Student: The target is a DUF1801 domain-containing protein from Aquibium.

Target sequence: MAETFESVDTYLEALPELPRTIMVRIRELIASVAPGAQEAIRYGMPTALLDGASIVYYAAWKRHVGLYPVYRGSPDYEEKIAPWRDWKDTVRFPLETEVPYDVIELIVTAQVARLRQERDPA

Starting nanobody, numbered sequentially like the target: QVQLQESGGGLVQAGGSLRLSCKASGIILEEFLVTWYRQAPGKERELVALIAGDDDTRTVDSVKGRFTISRDNVQNTVYLEMNNLKPEDTAVYYCNADLMGSLREYWGQGTQVTVSS

Computed backbone of the complex, before any changes:
Amino acid sequence: MAETFESVDTYLEALPELPRTIMVRIRELIASVAPGAQEAIRYGMPTALLDGASIVYYAAWKRHVGLYPVYRGSPDYEEKIAPWRDWKDTVRFPLETEVPYDVIELIVTAQVARLRQERDPA
Amino acid sequence: QVQLQESGGGLVQAGGSLRLSCKASGIILEEFLVTWYRQAPGKERELVALIAGDDDTRTVDSVKGRFTISRDNVQNTVYLEMNNLKPEDTAVYYCNADLMGSLREYWGQGTQVTVSS
Repeated sequence: MAETFESVDTYLEALPELPRTIMVRIRELIASVAPGAQEAIRYGMPTALLDGASIVYYAAWKRHVGLYPVYRGSPDYEEKIAPWRDWKDTVRFPLETEVPYDVIELIVTAQVARLRQERDPA
Repeated sequence: QVQLQESGGGLVQAGGSLRLSCKASGIILEEFLVTWYRQAPGKERELVALIAGDDDTRTVDSVKGRFTISRDNVQNTVYLEMNNLKPEDTAVYYCNADLMGSLREYWGQGTQVTVSS
């Protein structure tokens, strides 16, 4: 049994069914928004990399799933994600509520757009 | 100007306890992912425990039930409580603070923990 996770697959396999289902859905959502991103484990947490830069880290905890970091955006963006912002640049979704995948998609889309703008500044 | 200073290491007999501290100046640790790593001679640095929020803590399986990570926001300090220490816990322990995605990552100098049998 591994003390640390060698891959996103092994991380997900170690989870109970409920957080695993949520985390698998997030994994698939990221792959859909950024098809070419490479998966990795950093800081003991799953992430997806575009040309070596992390889109977002996502991890399961006892009572929630967390996203790290979620950068600040426009006031409209912040209003939509505000119910789930926790501490600076963190977003959390409780496991025992309906997870808002439309909000997660909004976040991942914004994070990818930011990285692509930095990559292609013209 | 940013400093992370580990303390609380030392020599202890197997079965003993230590509490490591990581005190920060120049940053507010509550805003960072804070991780304890350790590195034994000739080995790669490995993650031991992390804290990402008040309830967002994790310890690796080899130290689960023996080590506890916590944060005191008033003292701007993260702790690693180490109980039932074993010789295989011997290593230099490092504190890392990472404002993830920002390339603002900071390391302490490390504190030696030596567990004799």

Tutor: Every structure and outcome here is computed by a prediction model, with no binding measured.

Student: What does G101V do in the first trial?

Tutor: It is far inferior to the starting design by the score. The backbone of G101, in the binder's CDR3, hydrogen bonds to target Y71, and with valine no reliable complex is predicted. The loop may need glycine's flexibility or small size here.

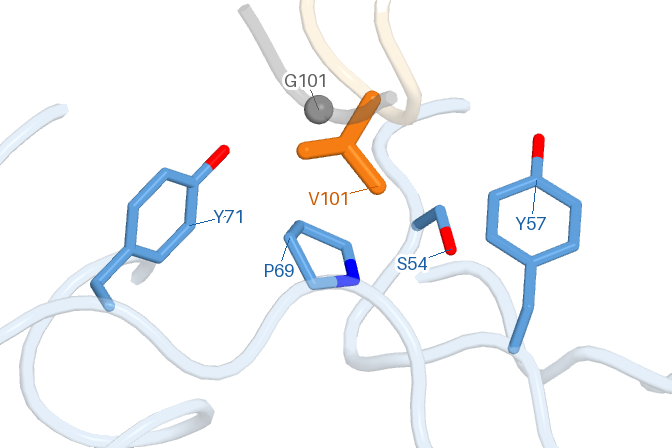
G101V beside target S54, Y57, P69 and Y71, with the old side chain gray, the new one orange and target residues blue. These views use one predicted model apiece and draw its polar contacts as dashes; only those that persist from model to model count as bonds in the text.

Student: And L33V, in CDR1?

Tutor: By the score, that is far inferior too. Binder L33 rests against target Y43 and M45, while the variant has no dependable pose. Valine is also hydrophobic, but may be too short to reach them. The starting design remains the template.

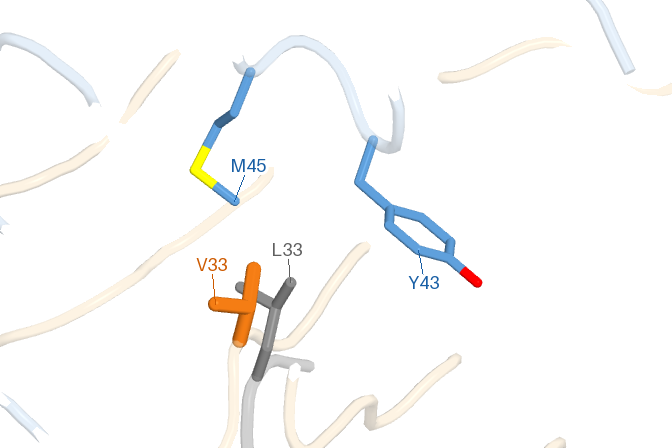
L33V with target Y43 and M45.

Student: What about L99R and M100L together, in CDR3?

Tutor: The pair is superior by the score and becomes the template. Where leucine hardly reached target D89, R99 forms a salt bridge. L100 keeps methionine's contacts with target Y43, Y57 and P69, loosens those with M45 and Y68, and adds a backbone hydrogen bond to Y71. Either substitution could be responsible.

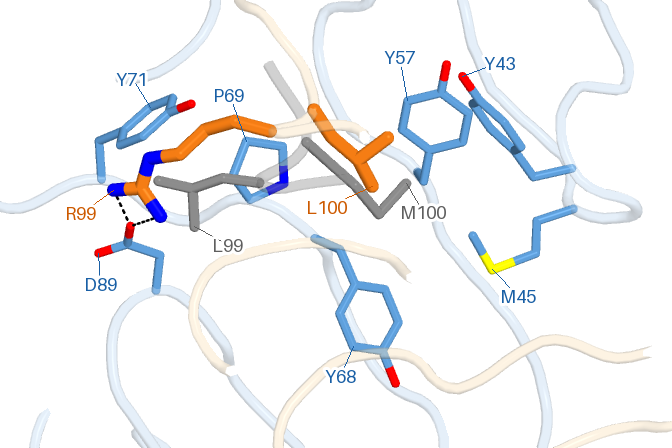
L99R and M100L among target Y43, M45, Y57, Y68, P69, Y71 and D89.

Student: Suppose D55G, in CDR2, comes with R99L.

Tutor: The result is inferior to the template by the score. Two salt bridges disappear, from binder D55 to target R92 and from binder R99 to target D89, and neither replacement makes a lasting contact. Losing complementary charges probably hurts, though the cost cannot be divided between them.

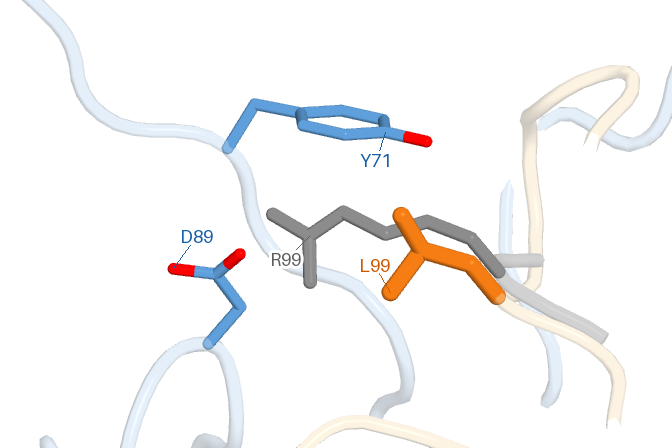
R99L near target Y71 and D89.

Student: How does D56Y fare?

Tutor: It comes out far inferior by the score. Binder D56 lies against target W61 and H64, hydrogen bonds to H64 and Y68, and pairs with R92. With tyrosine, the model finds no convincing arrangement. A large neutral ring likely fits poorly into that polar network as this template sits.

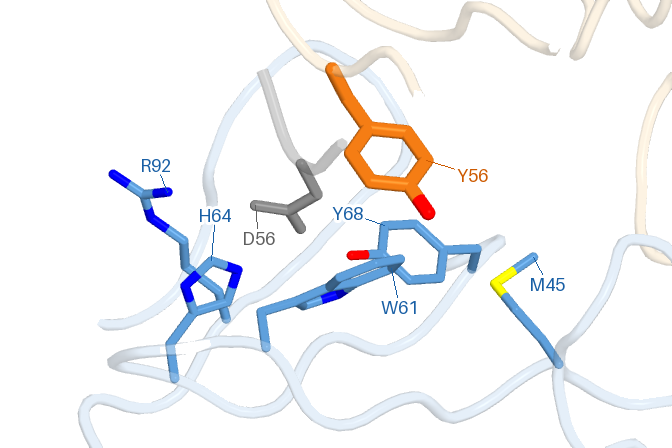
D56Y with target M45, W61, H64, Y68 and R92.

Student: What happens with E30Y, in CDR1?

Tutor: This variant is inferior by the score. Binder E30 hydrogen bonds to target W87 and touches both W87 and K88, whereas tyrosine keeps only the packing on W87. Binder R99 also ends up near the like-charged K88. An acid seems better suited to this lysine's neighborhood.

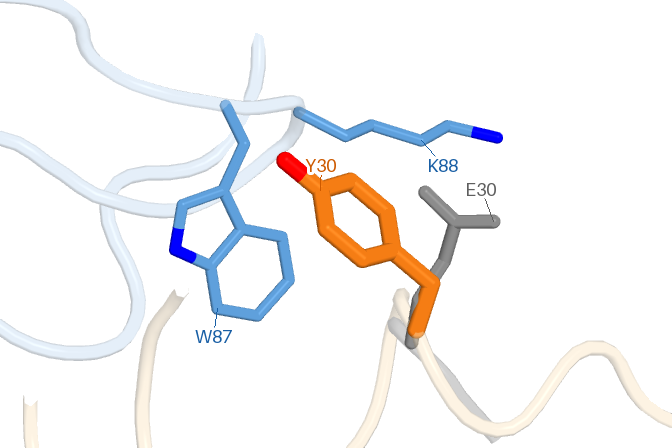
E30Y beside target W87 and K88.

Student: D98E keeps the charge in CDR3. What is its outcome?

Tutor: The score marks it far inferior. Binder D98 forms a salt bridge with target R42 and both hydrogen bonds to and packs against Y43. Glutamate yields no trustworthy pose, suggesting that one extra methylene misplaces the carboxylate.

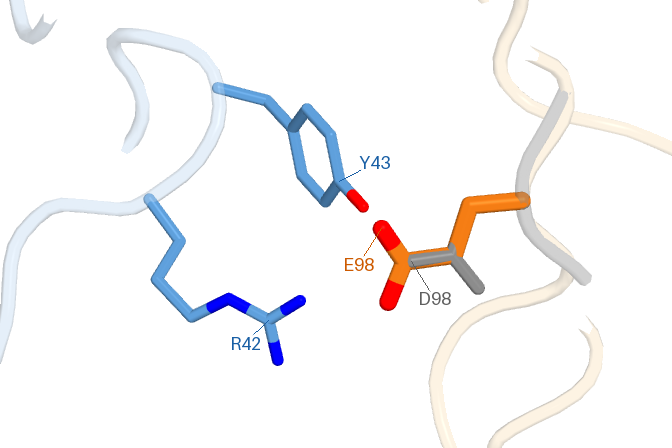
D98E laid onto the earlier design's pose, with target R42 and Y43.

Student: And N96M with R99S?

Tutor: Together they are inferior by the score. Binder M96 packs against target Y43, which asparagine only grazed, but S99 gives up the D89 salt bridge and merely brushes P69. Binder L100 also loses its backbone bond to target Y71. The added packing apparently does not make up for the losses.

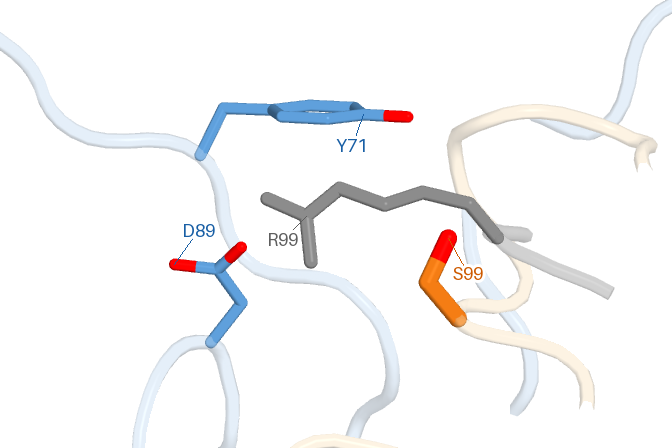
R99S near target Y71 and D89.

Student: What comes of R99G with L100P?

Tutor: That combination is far inferior by the score, with no reliable placement on the target. The template uses these residues to pair with target D89, pack on Y43, Y57 and P69, and hydrogen bond to Y71. Glycine removes the charge, while proline constrains the backbone and lacks an amide hydrogen, so either could disrupt CDR3.

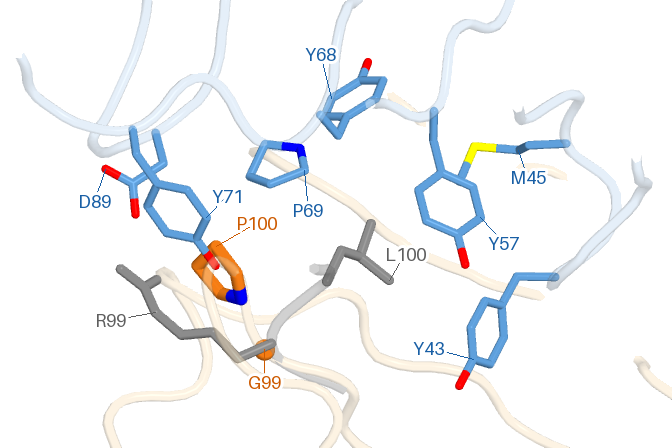
R99G and L100P laid onto the earlier design's pose, with target Y43, Y57, P69, Y71 and D89.

Student: How about G53E with N96P?

Tutor: By the score it is far inferior, and the docking becomes uncertain. Binder G53 has no persistent target contact and N96 only skims target Y43, so lost contacts explain little. Proline might distort the base of CDR3, or glutamate might crowd CDR2.

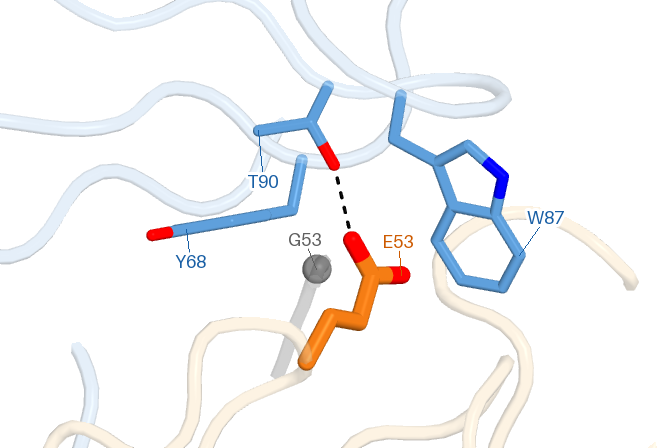
G53E near target Y68, W87 and T90.

Student: What do D55G and D56P do together?

Tutor: They give a design far inferior by the score, without a credible pose. Both binder aspartates pair with target R92, and D56 also hydrogen bonds to H64 and Y68. Removing that network with nothing evident to replace it may be the trouble, but neither substitution is isolated.

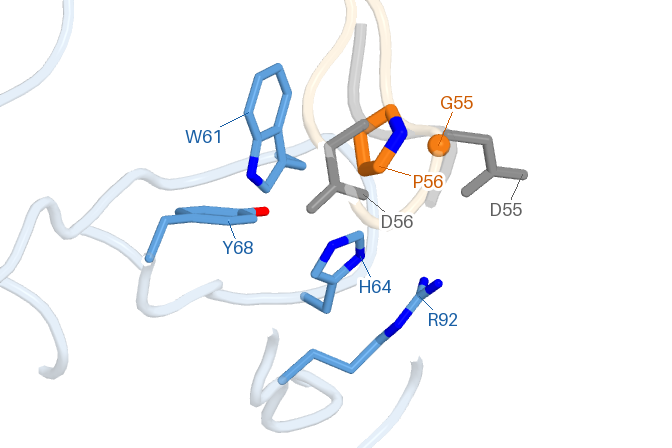
D55G and D56P with target W61, H64, Y68 and R92.

Student: And I28D, in CDR1, with R99L?

Tutor: The score rates this inferior. Binder position 28 makes no steady target contact as either residue, while L99 again forfeits the salt bridge to target D89. That points toward arginine being useful, although an indirect effect of D28 remains possible.

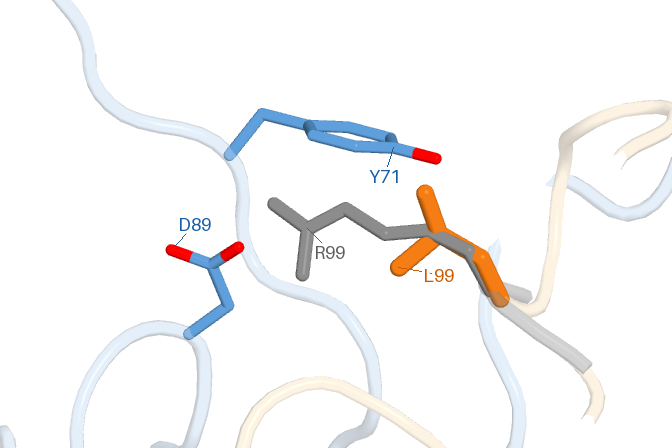
R99L beside target Y71 and D89.

Student: What does A52L do in CDR2?

Tutor: It is superior by the score, so it joins the template. Alanine touches target W61 and Y68, and leucine touches M45 and Y68. Binder L50 now reaches target Y43 and R99 reaches Y71, although L33 loses M45. The larger hydrophobic side chain plausibly fills this nonpolar patch better.

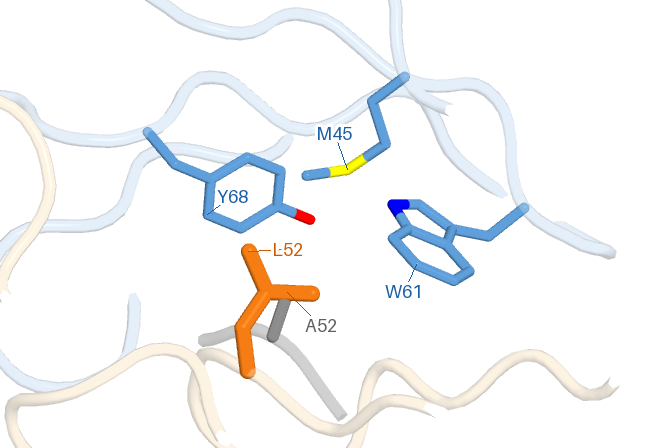
A52L among target M45, W61 and Y68.

Student: What follows from G53Y with R58Q, both in CDR2?

Tutor: The pair proves inferior by the score. Binder Y53 gains packing on target W87 and D89, and Q58 touches W61 as arginine did. The salt bridge to target R92 passes from binder D55 to D54, while R99 loses target Y71 and L100 loses a contact it has in this template with Y68. New CDR2 contacts may come at CDR3's expense, but the cause could be either substitution.

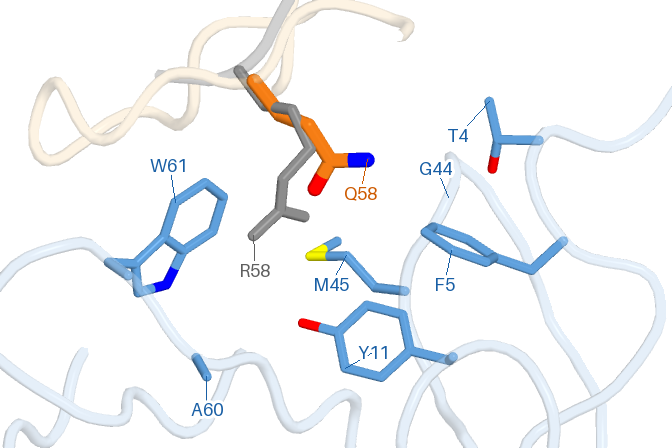
R58Q with target residues including Y11, M45, A60 and W61.

Student: And R99L with R104I?

Tutor: That is far inferior by the score. Binder position 99 loses both its packing on target Y71 and its salt bridge to D89, and position 104 has no steady contact before or after. Binder L100 slips off target Y68, though G101 gains a backbone bond to Y71. Arginine 99 again looks useful, but the contacts do not fully explain so large a drop.

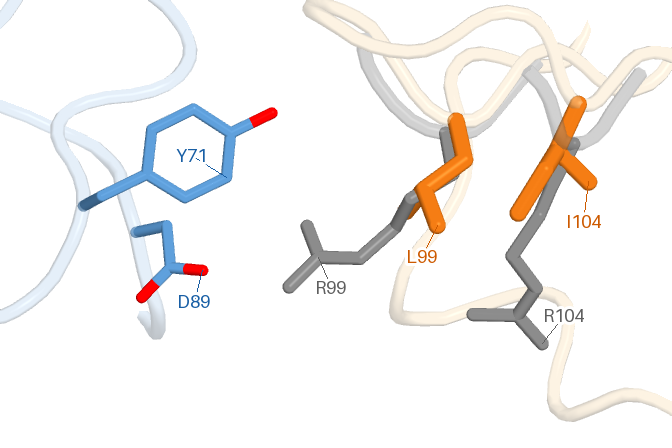
R99L and R104I, with target Y71 and D89.

Student: How does D56P fare with T57I?

Tutor: This design is superior by the score and becomes the template. The pose shifts. Binder P56 abandons aspartate's polar network and only grazes target W87, but I57 packs against target W61 and Y68, where threonine scarcely reached W61. Binder T35, L52 and D55 gain packing on target Y43, P69 and W87 respectively, while a few other contacts lapse.

D56P was far inferior alongside D55G on an earlier template, so context matters. Hydrophobic packing in the shifted pose may compensate for the lost network.

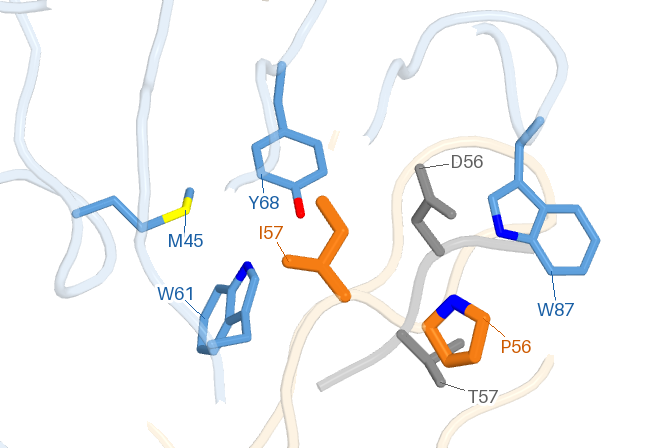
D56P and T57I, with the old binder laid onto the new pose, near target M45, W61, Y68 and W87.

Student: What about I57F?

Tutor: By the score, phenylalanine is far inferior. Binder I57 sits against target W61 and Y68, yet F57 makes only a glancing contact with W61. The packing that binder T35, L52 and D55 had gained also goes. The site seems to need isoleucine's compact, branched shape as well as its hydrophobicity.

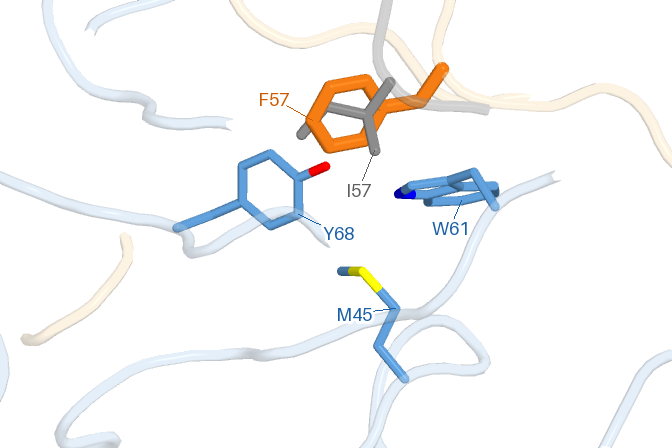
I57F with target M45, W61 and Y68.

Student: And D55G with I57T?

Tutor: The outcome is far inferior by the score, and the pose moves. Binder D55 packs against and hydrogen bonds to target W87 and T90, despite the like-charged D86 nearby, whereas glycine hardly touches W87. Binder T57 loses target Y68 and barely reaches W61, and L52 leaves P69. Both replaced side chains may help hold this pose, but their contributions are not separated.

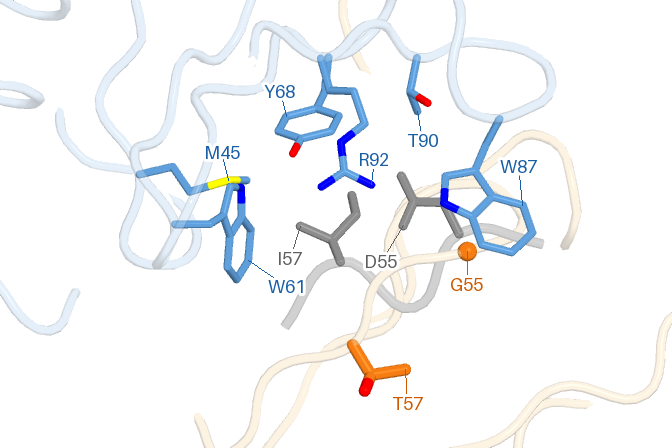
D55G and I57T among target M45, W61, Y68, W87, T90 and R92.

Student: Which design is best overall?

Tutor: The one carrying A52L, D56P, T57I, L99R and M100L. It is far superior to the start by the score, and its interface is predicted with confidence.

Final sequence: QVQLQESGGGLVQAGGSLRLSCKASGIILEEFLVTWYRQAPGKERELVALILGDDPIRTVDSVKGRFTISRDNVQNTVYLEMNNLKPEDTAVYYCNADRLGSLREYWGQGTQVTVSS

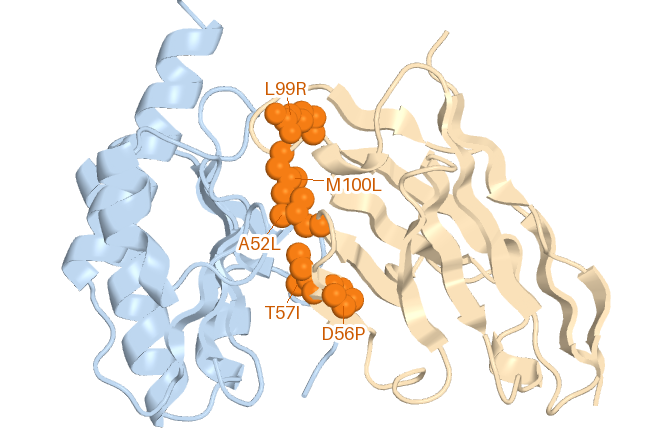
The whole final complex, with the target pale blue, the binder pale orange and side chains that differ from the start as orange spheres.

Student: What does this target want from a binder?

Tutor: The predictions favor a close fit around target Y43, provided by binder L33, T35 and L47, with hydrogen bonds from N96 and D98. Position 98 suits a short acid, which joins E105 in pairing with target R42. Another acid, binder E30, suits target K88.

In CDR2, they favor aliphatic side chains against the target's rings: L52 on Y68 and P69, and I57 on W61 and Y68. That arrangement comes with binder P56, with D55 hydrogen bonding to target W87 and T90, and with R58 pairing with target E3.

In CDR3, binder L100 covers target Y57 and P69, and the backbone at L100 and G101 bonds to target Y71 and S54. Arginine is favored at 99, although it is never changed alone and its final contact is with target Y71 rather than D89.

The predictions disfavor shortening L33, lengthening D98, putting valine at 101, and placing aromatic rings at 30, 56 or 57. Combinations with proline at 96 or 100, or glycine at 55, also fare poorly. Trading polar contacts for hydrophobic ones can work, but apparently only when the new side chains fit the target's shape.